Fitting a minibinder to an anti-sigma factor antagonist

This site on an anti-sigma factor antagonist poses a mixed chemical problem: greasy side chains and glycines lie among hydroxyl groups and charges. A binder must cover nonpolar surface without stranding polar groups away from water.

Target sequence: MDLDLSARDLEGVSVVAVNGEIDVYTAPRLRDRITDLVGSGTYRIVIDLEGVEFLDSTGLGVLVGGLKKVRAHNGSLQLVCTQERLLKIFRITGLAKVFAIHEDVASAVAAA

Starting binder, 74 residues: MSVLEELIRAGRELKRVIRRRKSEDSEEVLRLIEKAVDIVTNSKYREKYGGPDLAADLADLFRLIKKLFEDDDR

Predicted complex (target, then binder):
């Protein structure tokens, strides 16, 4: 499987663990999961990227779209990522100024 | 204006801002943008993977990155 998504509720925050590759083929699945969460009234979301092997601009677009959706409901979308290769992408695009990126799920949930 | 036309315009405007930087990092961002536009505008991919929602997300992304670059220039 190129992408695996799992979600669990932690103190009123939905934690979506993402494993595999996020690209044009798989990004719609992540988008749909976020859309479903928001549609069911979940506005505090953590996207855990620690299992992500590849991330391109389509994945970044989905994350920005998700952030926009939750912010429309006064919610939050937090990221978990320690992989320097991915962190560089957030830095060079300027998105590190937009997303709160945490070293672990506990910190992300506390900030959500 | 269609979502695809919005994406193409957003990408073109972002590339214009990025090219003024002339750095190794800005070239990497430029390639990332161009690859995404090429993939999403490919009619074969649009037919199979759905176009409008992903194209809208990318257009929003490009406009946000453009704003971040413009703010950094100030």
């Amino acid at each position: 499987m190129d992408l695996d998504l799992s979600a669990r509720d932690l103190e009123g925050v939905s934690v979506v663990a993402v494993n595999g590759e996020i690209d044009v083929y798989t990004a719609p699945r992540l988008r749909d999961r976020i859309t479903d969460l928001v549609g069911s009234g979940t506005y505090r979301i953590v996207i855990d990227l620690e299992g992500v092997e590849f991330l391109d601009s389509t994945g970044l677009g989905v994350l920005v779209g998700g952030l926009k959706k939750v912010r429309a409901h006064n919610g939050s979308l937090q990221l978990v990522c320690t992989q320097e290769r991915l962190l560089k992408i957030f830095r060079i695009t300027g998105l590190a100024k937009v997303f709160a990126i945490h070293e672990d799920v506990a910190s992300a949930v506390a900030a959500a | 204006m269609s979502v695809l036309e919005e994406l193409i315009r957003a990408g073109r405007e972002l590339k214009r801002v990025i090219r003024r930087r002339k750095s190794e990092d800005s070239e990497e961002v430029l390639r990332l943008i161009e690859k995404a536009v090429d993939i999403v505008t490919n009619s074969k991919y649009r037919e199979k993977y759905g176009g409008p929602d992903l194209a809208a997300d990318l257009a929003d992304l490009f406009r946000l990155i453009k704003k971040l670059f413009e703010d950094d220039d100030r």

All structures and effects on binding here are computed, not measured. Each candidate alters the incumbent, the best design so far, and its changes carry forward only if it takes over. Target residues are marked as such; all others are the binder's.

What does L58Y/L68F, in helix 4, do?

Result: It ranks about the same as the start. Y58 trades contact with target S57 for a hydrogen bond to the backbone of target T58, while F68 shifts from target L95 and V98 toward target T93 and K97. Gains and losses may cancel.

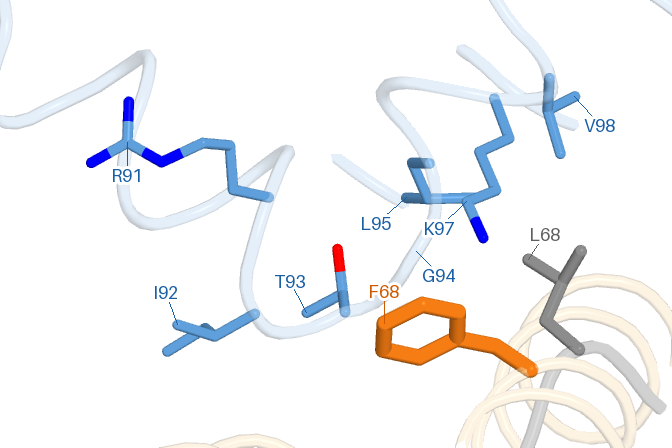
L68F near target G94, L95 and V98, with the old side chain gray, the new orange and target residues blue. These views use one predicted model apiece and draw its polar contacts as dashes; the text follows the consensus of the predictions, so the two can differ.

How does D53F/L58V fare in the same helix?

Result: Predicted binding is essentially unchanged. F53 lies against target R31 as the aspartate does, and the shorter V58 keeps target T58 while giving up target S57.

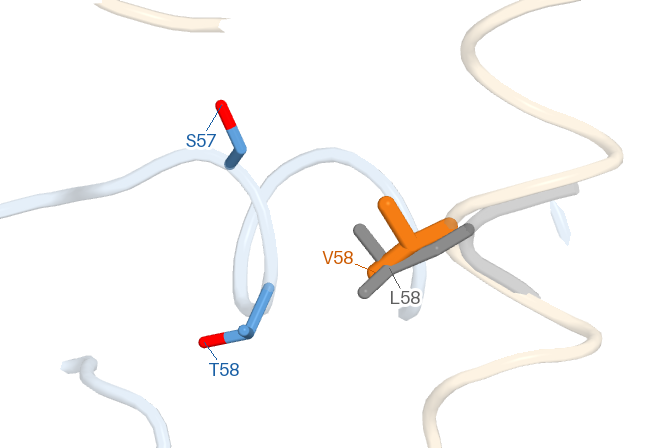
L58V beside target S57 and T58.

What follows from Y45F/D57N/L61I, in helices 3 and 4?

Result: This candidate is predicted to bind far worse, and it cannot be placed reliably. In the incumbent, L61 nestles among target S57, L60, G61 and L95. Isoleucine branches nearer the backbone and may fit poorly there, though the other changes could also be responsible.

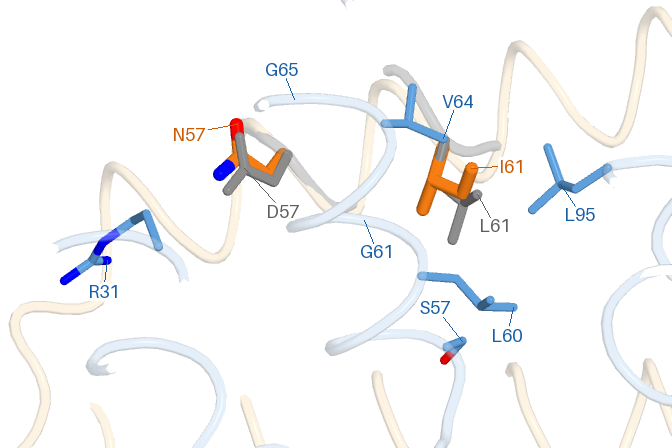
L61I and D57N with target R31, S57, L60, G61 and L95.

And L32S/D53E/L64H, in helices 2 and 4?

Result: A much weaker binder is expected. S32 adds hydrogen bonding to target S57, and E53 forms a salt bridge with target K69, but H64 loses leucine's hold on target V64, L95 and V98. New polar links apparently cannot repay the lost nonpolar packing.

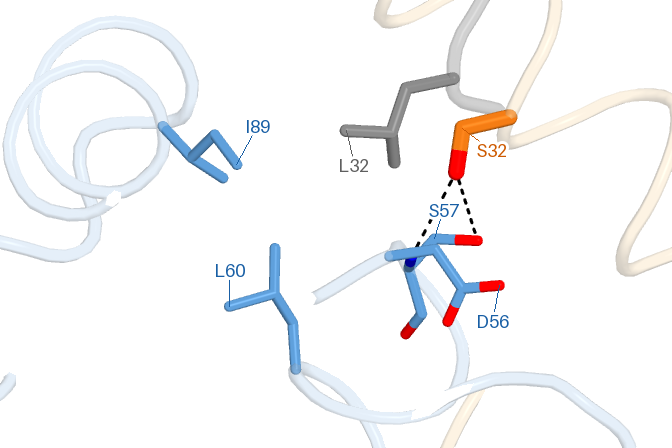
L32S near target D56, S57, L60 and I89.

Where does I39L/L58E/D60E land?

Result: It ranks far worse, with no dependable bound arrangement. The original L58 rests against target S57 and T58, where burying a charge could be costly. The changes to I39, beside target V24, and D60, paired with target K68, may contribute.

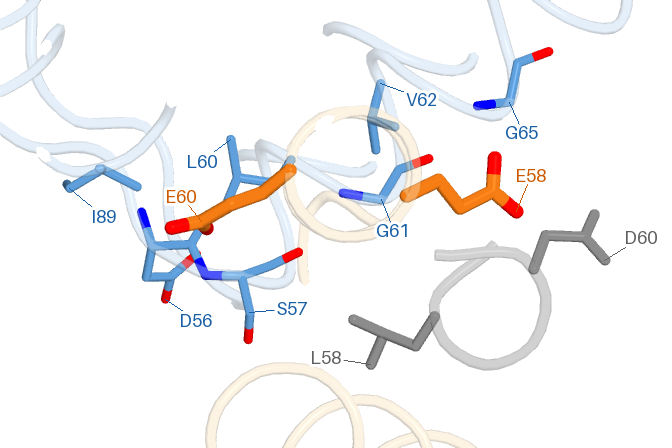
L58E and D60E laid onto the earlier pose, near target S57, G61 and G65.

What about I39E/L54I, in helices 2 and 4?

Result: The pair is predicted to bind better and becomes the incumbent. I54 retains leucine's contact with target T58 and also reaches target A27 and P28. E39 stays against target V24 but approaches the like charge of target D56. Broader packing at 54 is the likelier benefit, although neither change is tested alone.

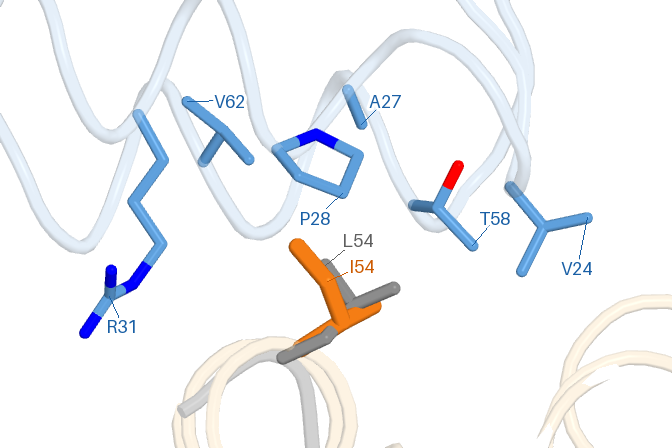
L54I among target A27, P28, R31 and T58.

How does I33V/K35E/E39D, all in helix 2, compare?

Result: It ranks level with the new incumbent. Position 33 still grazes target S57, position 35 loses a faint touch on target F54, and D39 remains near target V24 and D56.

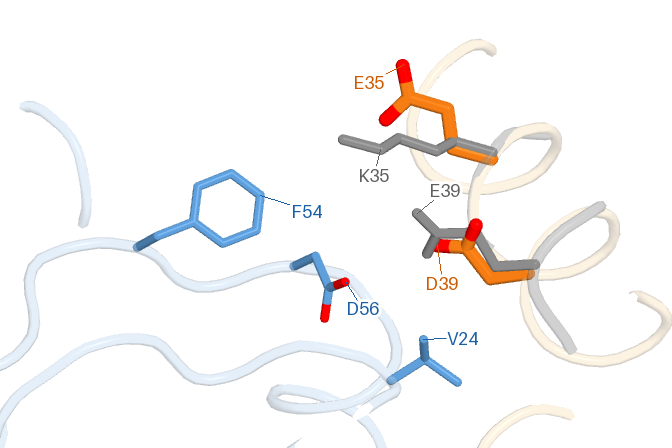
E39D and K35E with target V24, F54 and D56.

What comes of S23D/K35R?

Result: Expected binding holds steady. Loop position 23 makes no lasting contact in either form, and R35 gives up only the brush with target F54.

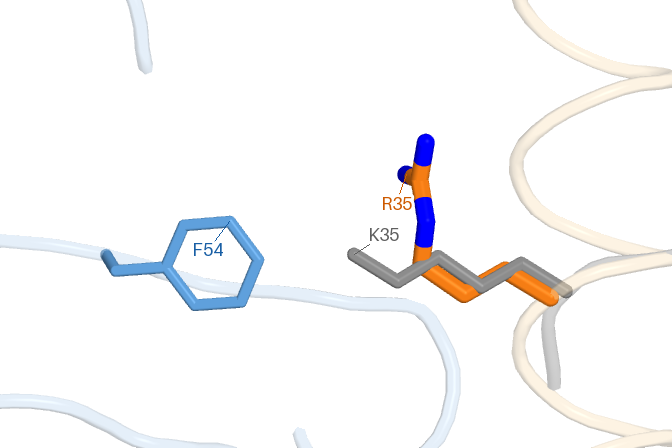
K35R beside target F54.

What happens with D25L/V29D/K35Q in helix 2?

Result: The ranking hardly moves, although the binder shifts. D29 takes over from E28 in a salt bridge with target K88, L25 only skims target I92, and L32 loses its backbone hydrogen bond to target S57. The exchange appears roughly even.

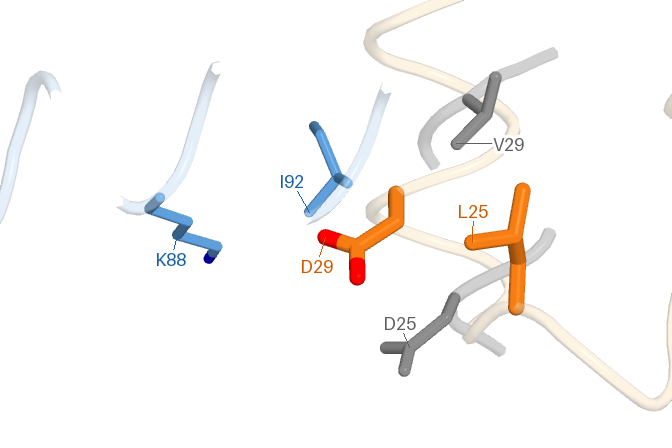
V29D and D25L near target K88 and I92, with the old binder laid onto the new pose.

And E24P/K35R, in that same helix?

Result: The candidate is predicted to bind about as well. Position 24 stays clear of the target, and proline is often tolerated at the start of a helix. R35 again loses the slight contact with target F54.

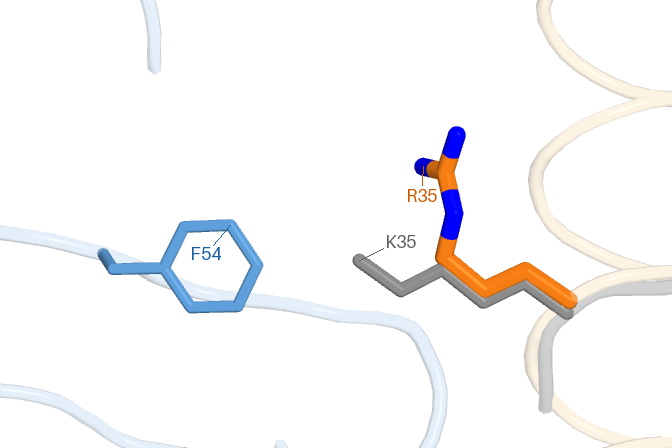
K35R shown with target F54.

How does Y45H/D57E/L68A turn out?

Result: It is expected to be a weaker binder. H45 hydrogen-bonds to target Y25, and E57 preserves the incumbent's salt bridge with target R31. However, A68 no longer reaches target L95 and V98, and I54 slips off target A27. Uncovering nonpolar surface is a plausible cost.

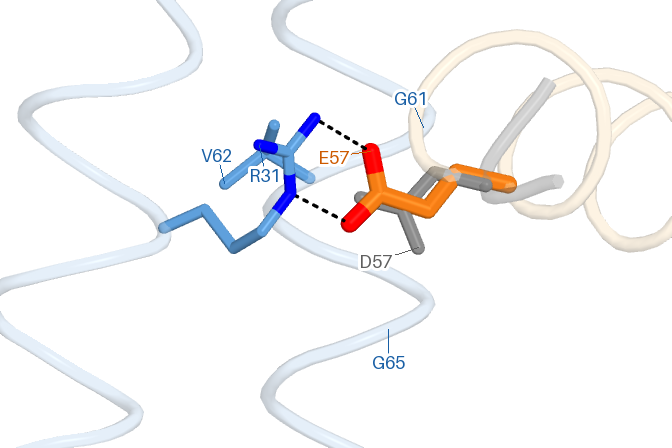
D57E with target R31, G61 and V62.

What is the effect of A36G/A56Q/D72A, in helices 2 and 4?

Result: This set ranks better and is carried forward. The changed residues' contacts do not explain why: G36 still only grazes target S57, Q56 has no steady partner, and A72 forfeits a salt bridge with target K97. The benefit may be indirect, since L32 settles against target D56 and S57, and Y45 gains a hydrogen bond to the backbone of target V24.

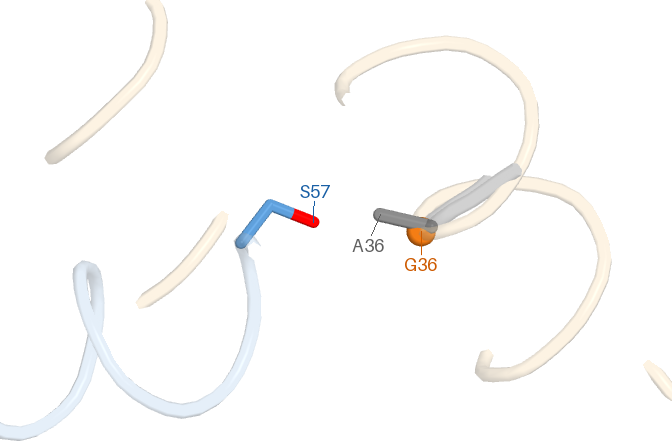
A36G beside target S57.

Where does D53A/R74Q stand?

Result: Predicted binding stays about the same. A53 still touches target R31 without the aspartate's salt bridge, suggesting that this bridge is dispensable. Terminal position 74 has no regular partner either way.

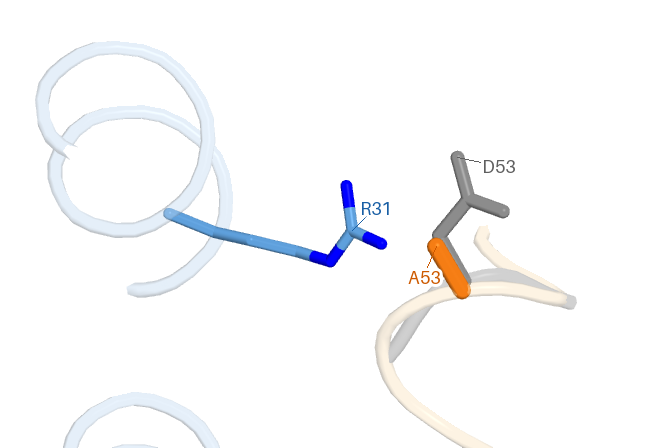
D53A beside target R31.

What does G36L/L58Y/F69H bring?

Result: Far worse binding is predicted. L36 presses against target S57 and T58, Y58 meets target T58 and G61, and H69 hydrogen-bonds to the backbone of target I92, but the recent gains at L32 and Y45 vanish. Since an earlier candidate tolerates L58Y, crowding from L36, perhaps together with the tyrosine, is a reasonable suspect.

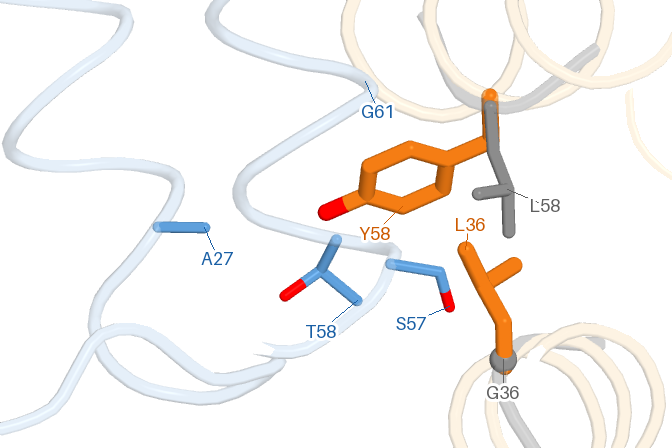
L58Y and G36L near target S57, T58 and G61.

How about L32F/Y49I/D57M, spanning helices 2 to 4?

Result: It ranks worse than the incumbent. F32 extends to target L60 and I89, but I49 loses tyrosine's packing against target Y25, and M57 cannot form the salt bridge with target R31. Y45 also loses its hydrogen bond. These losses seem to outweigh the added reach.

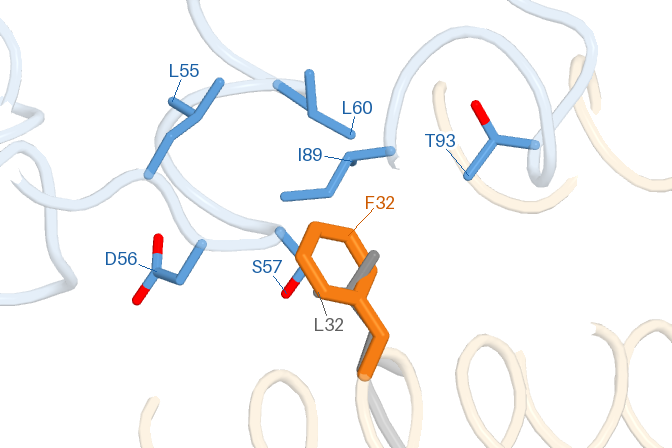
L32F among target D56, S57, L60 and I89.

What does Y45F/D53Q/L61H do?

Result: This candidate is expected to be a much weaker binder. F45, lacking the hydroxyl, leaves target V24 and Y25; Q53 drops the salt bridge with target R31; and polar H61 loses target S57 and L95. Position 53 tolerates other neutral residues, so suspicion falls on 45 and 61.

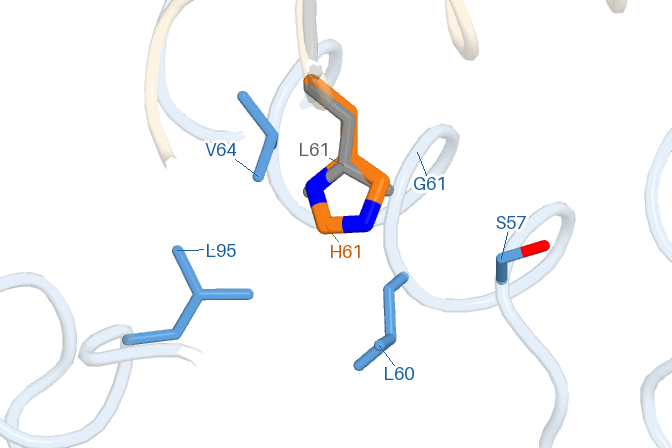
L61H with target S57, L60, G61 and L95.

How does L32M/E39L/I65M fare?

Result: The ranking is much the same. M32 keeps target S57 but loses the backbone hydrogen bond, while M65 still meets target T93. L39 keeps target V24 and removes the like charge near target D56, with no net gain for the set.

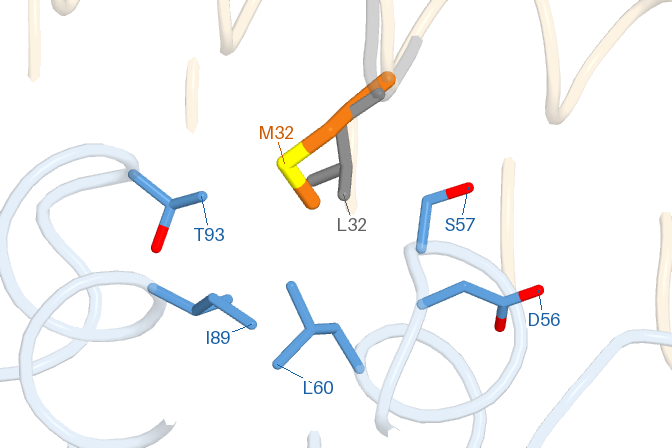
L32M near target D56, S57 and T93.

The best design overall combines I39E/L54I with A36G/A56Q/D72A and is predicted to bind far better than the start.

Final sequence: MSVLEELIRAGRELKRVIRRRKSEDSEEVLRLIEKGVDEVTNSKYREKYGGPDIAQDLADLFRLIKKLFEDADR

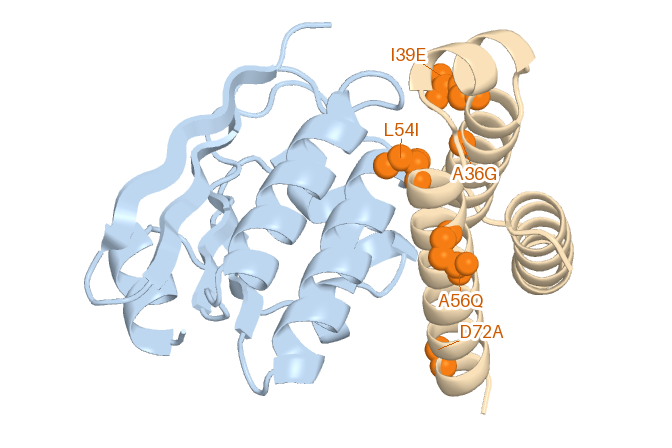
The final complex, with the target pale blue, the binder pale orange and side chains that differ from the start as orange spheres.

The predictions favor a nonpolar face on helix 4: I54 against target A27, P28 and T58, and leucines at 61, 64 and 68 across the patch formed by target G61, V64, L95 and V98. Position 58 accepts leucine, valine or, in one setting, tyrosine. On helix 2, they favor a tiny residue at 36 and leucine or methionine at 32, near target S57. Tyrosines at 45 and 49 cover target V24 and Y25, while acids at 57 and 60 pair with target R31 and K68. Positions 35, 39 and 53 are more forgiving.

Because the changes come in groups, each preference is an inference. With that caution, the predictions argue against bulk at 36, charge at 58, histidine at 61 or 64, isoleucine at 61, alanine at 68 and replacing either tyrosine. Above all, they favor keeping the nonpolar patch covered over adding polar links at its expense.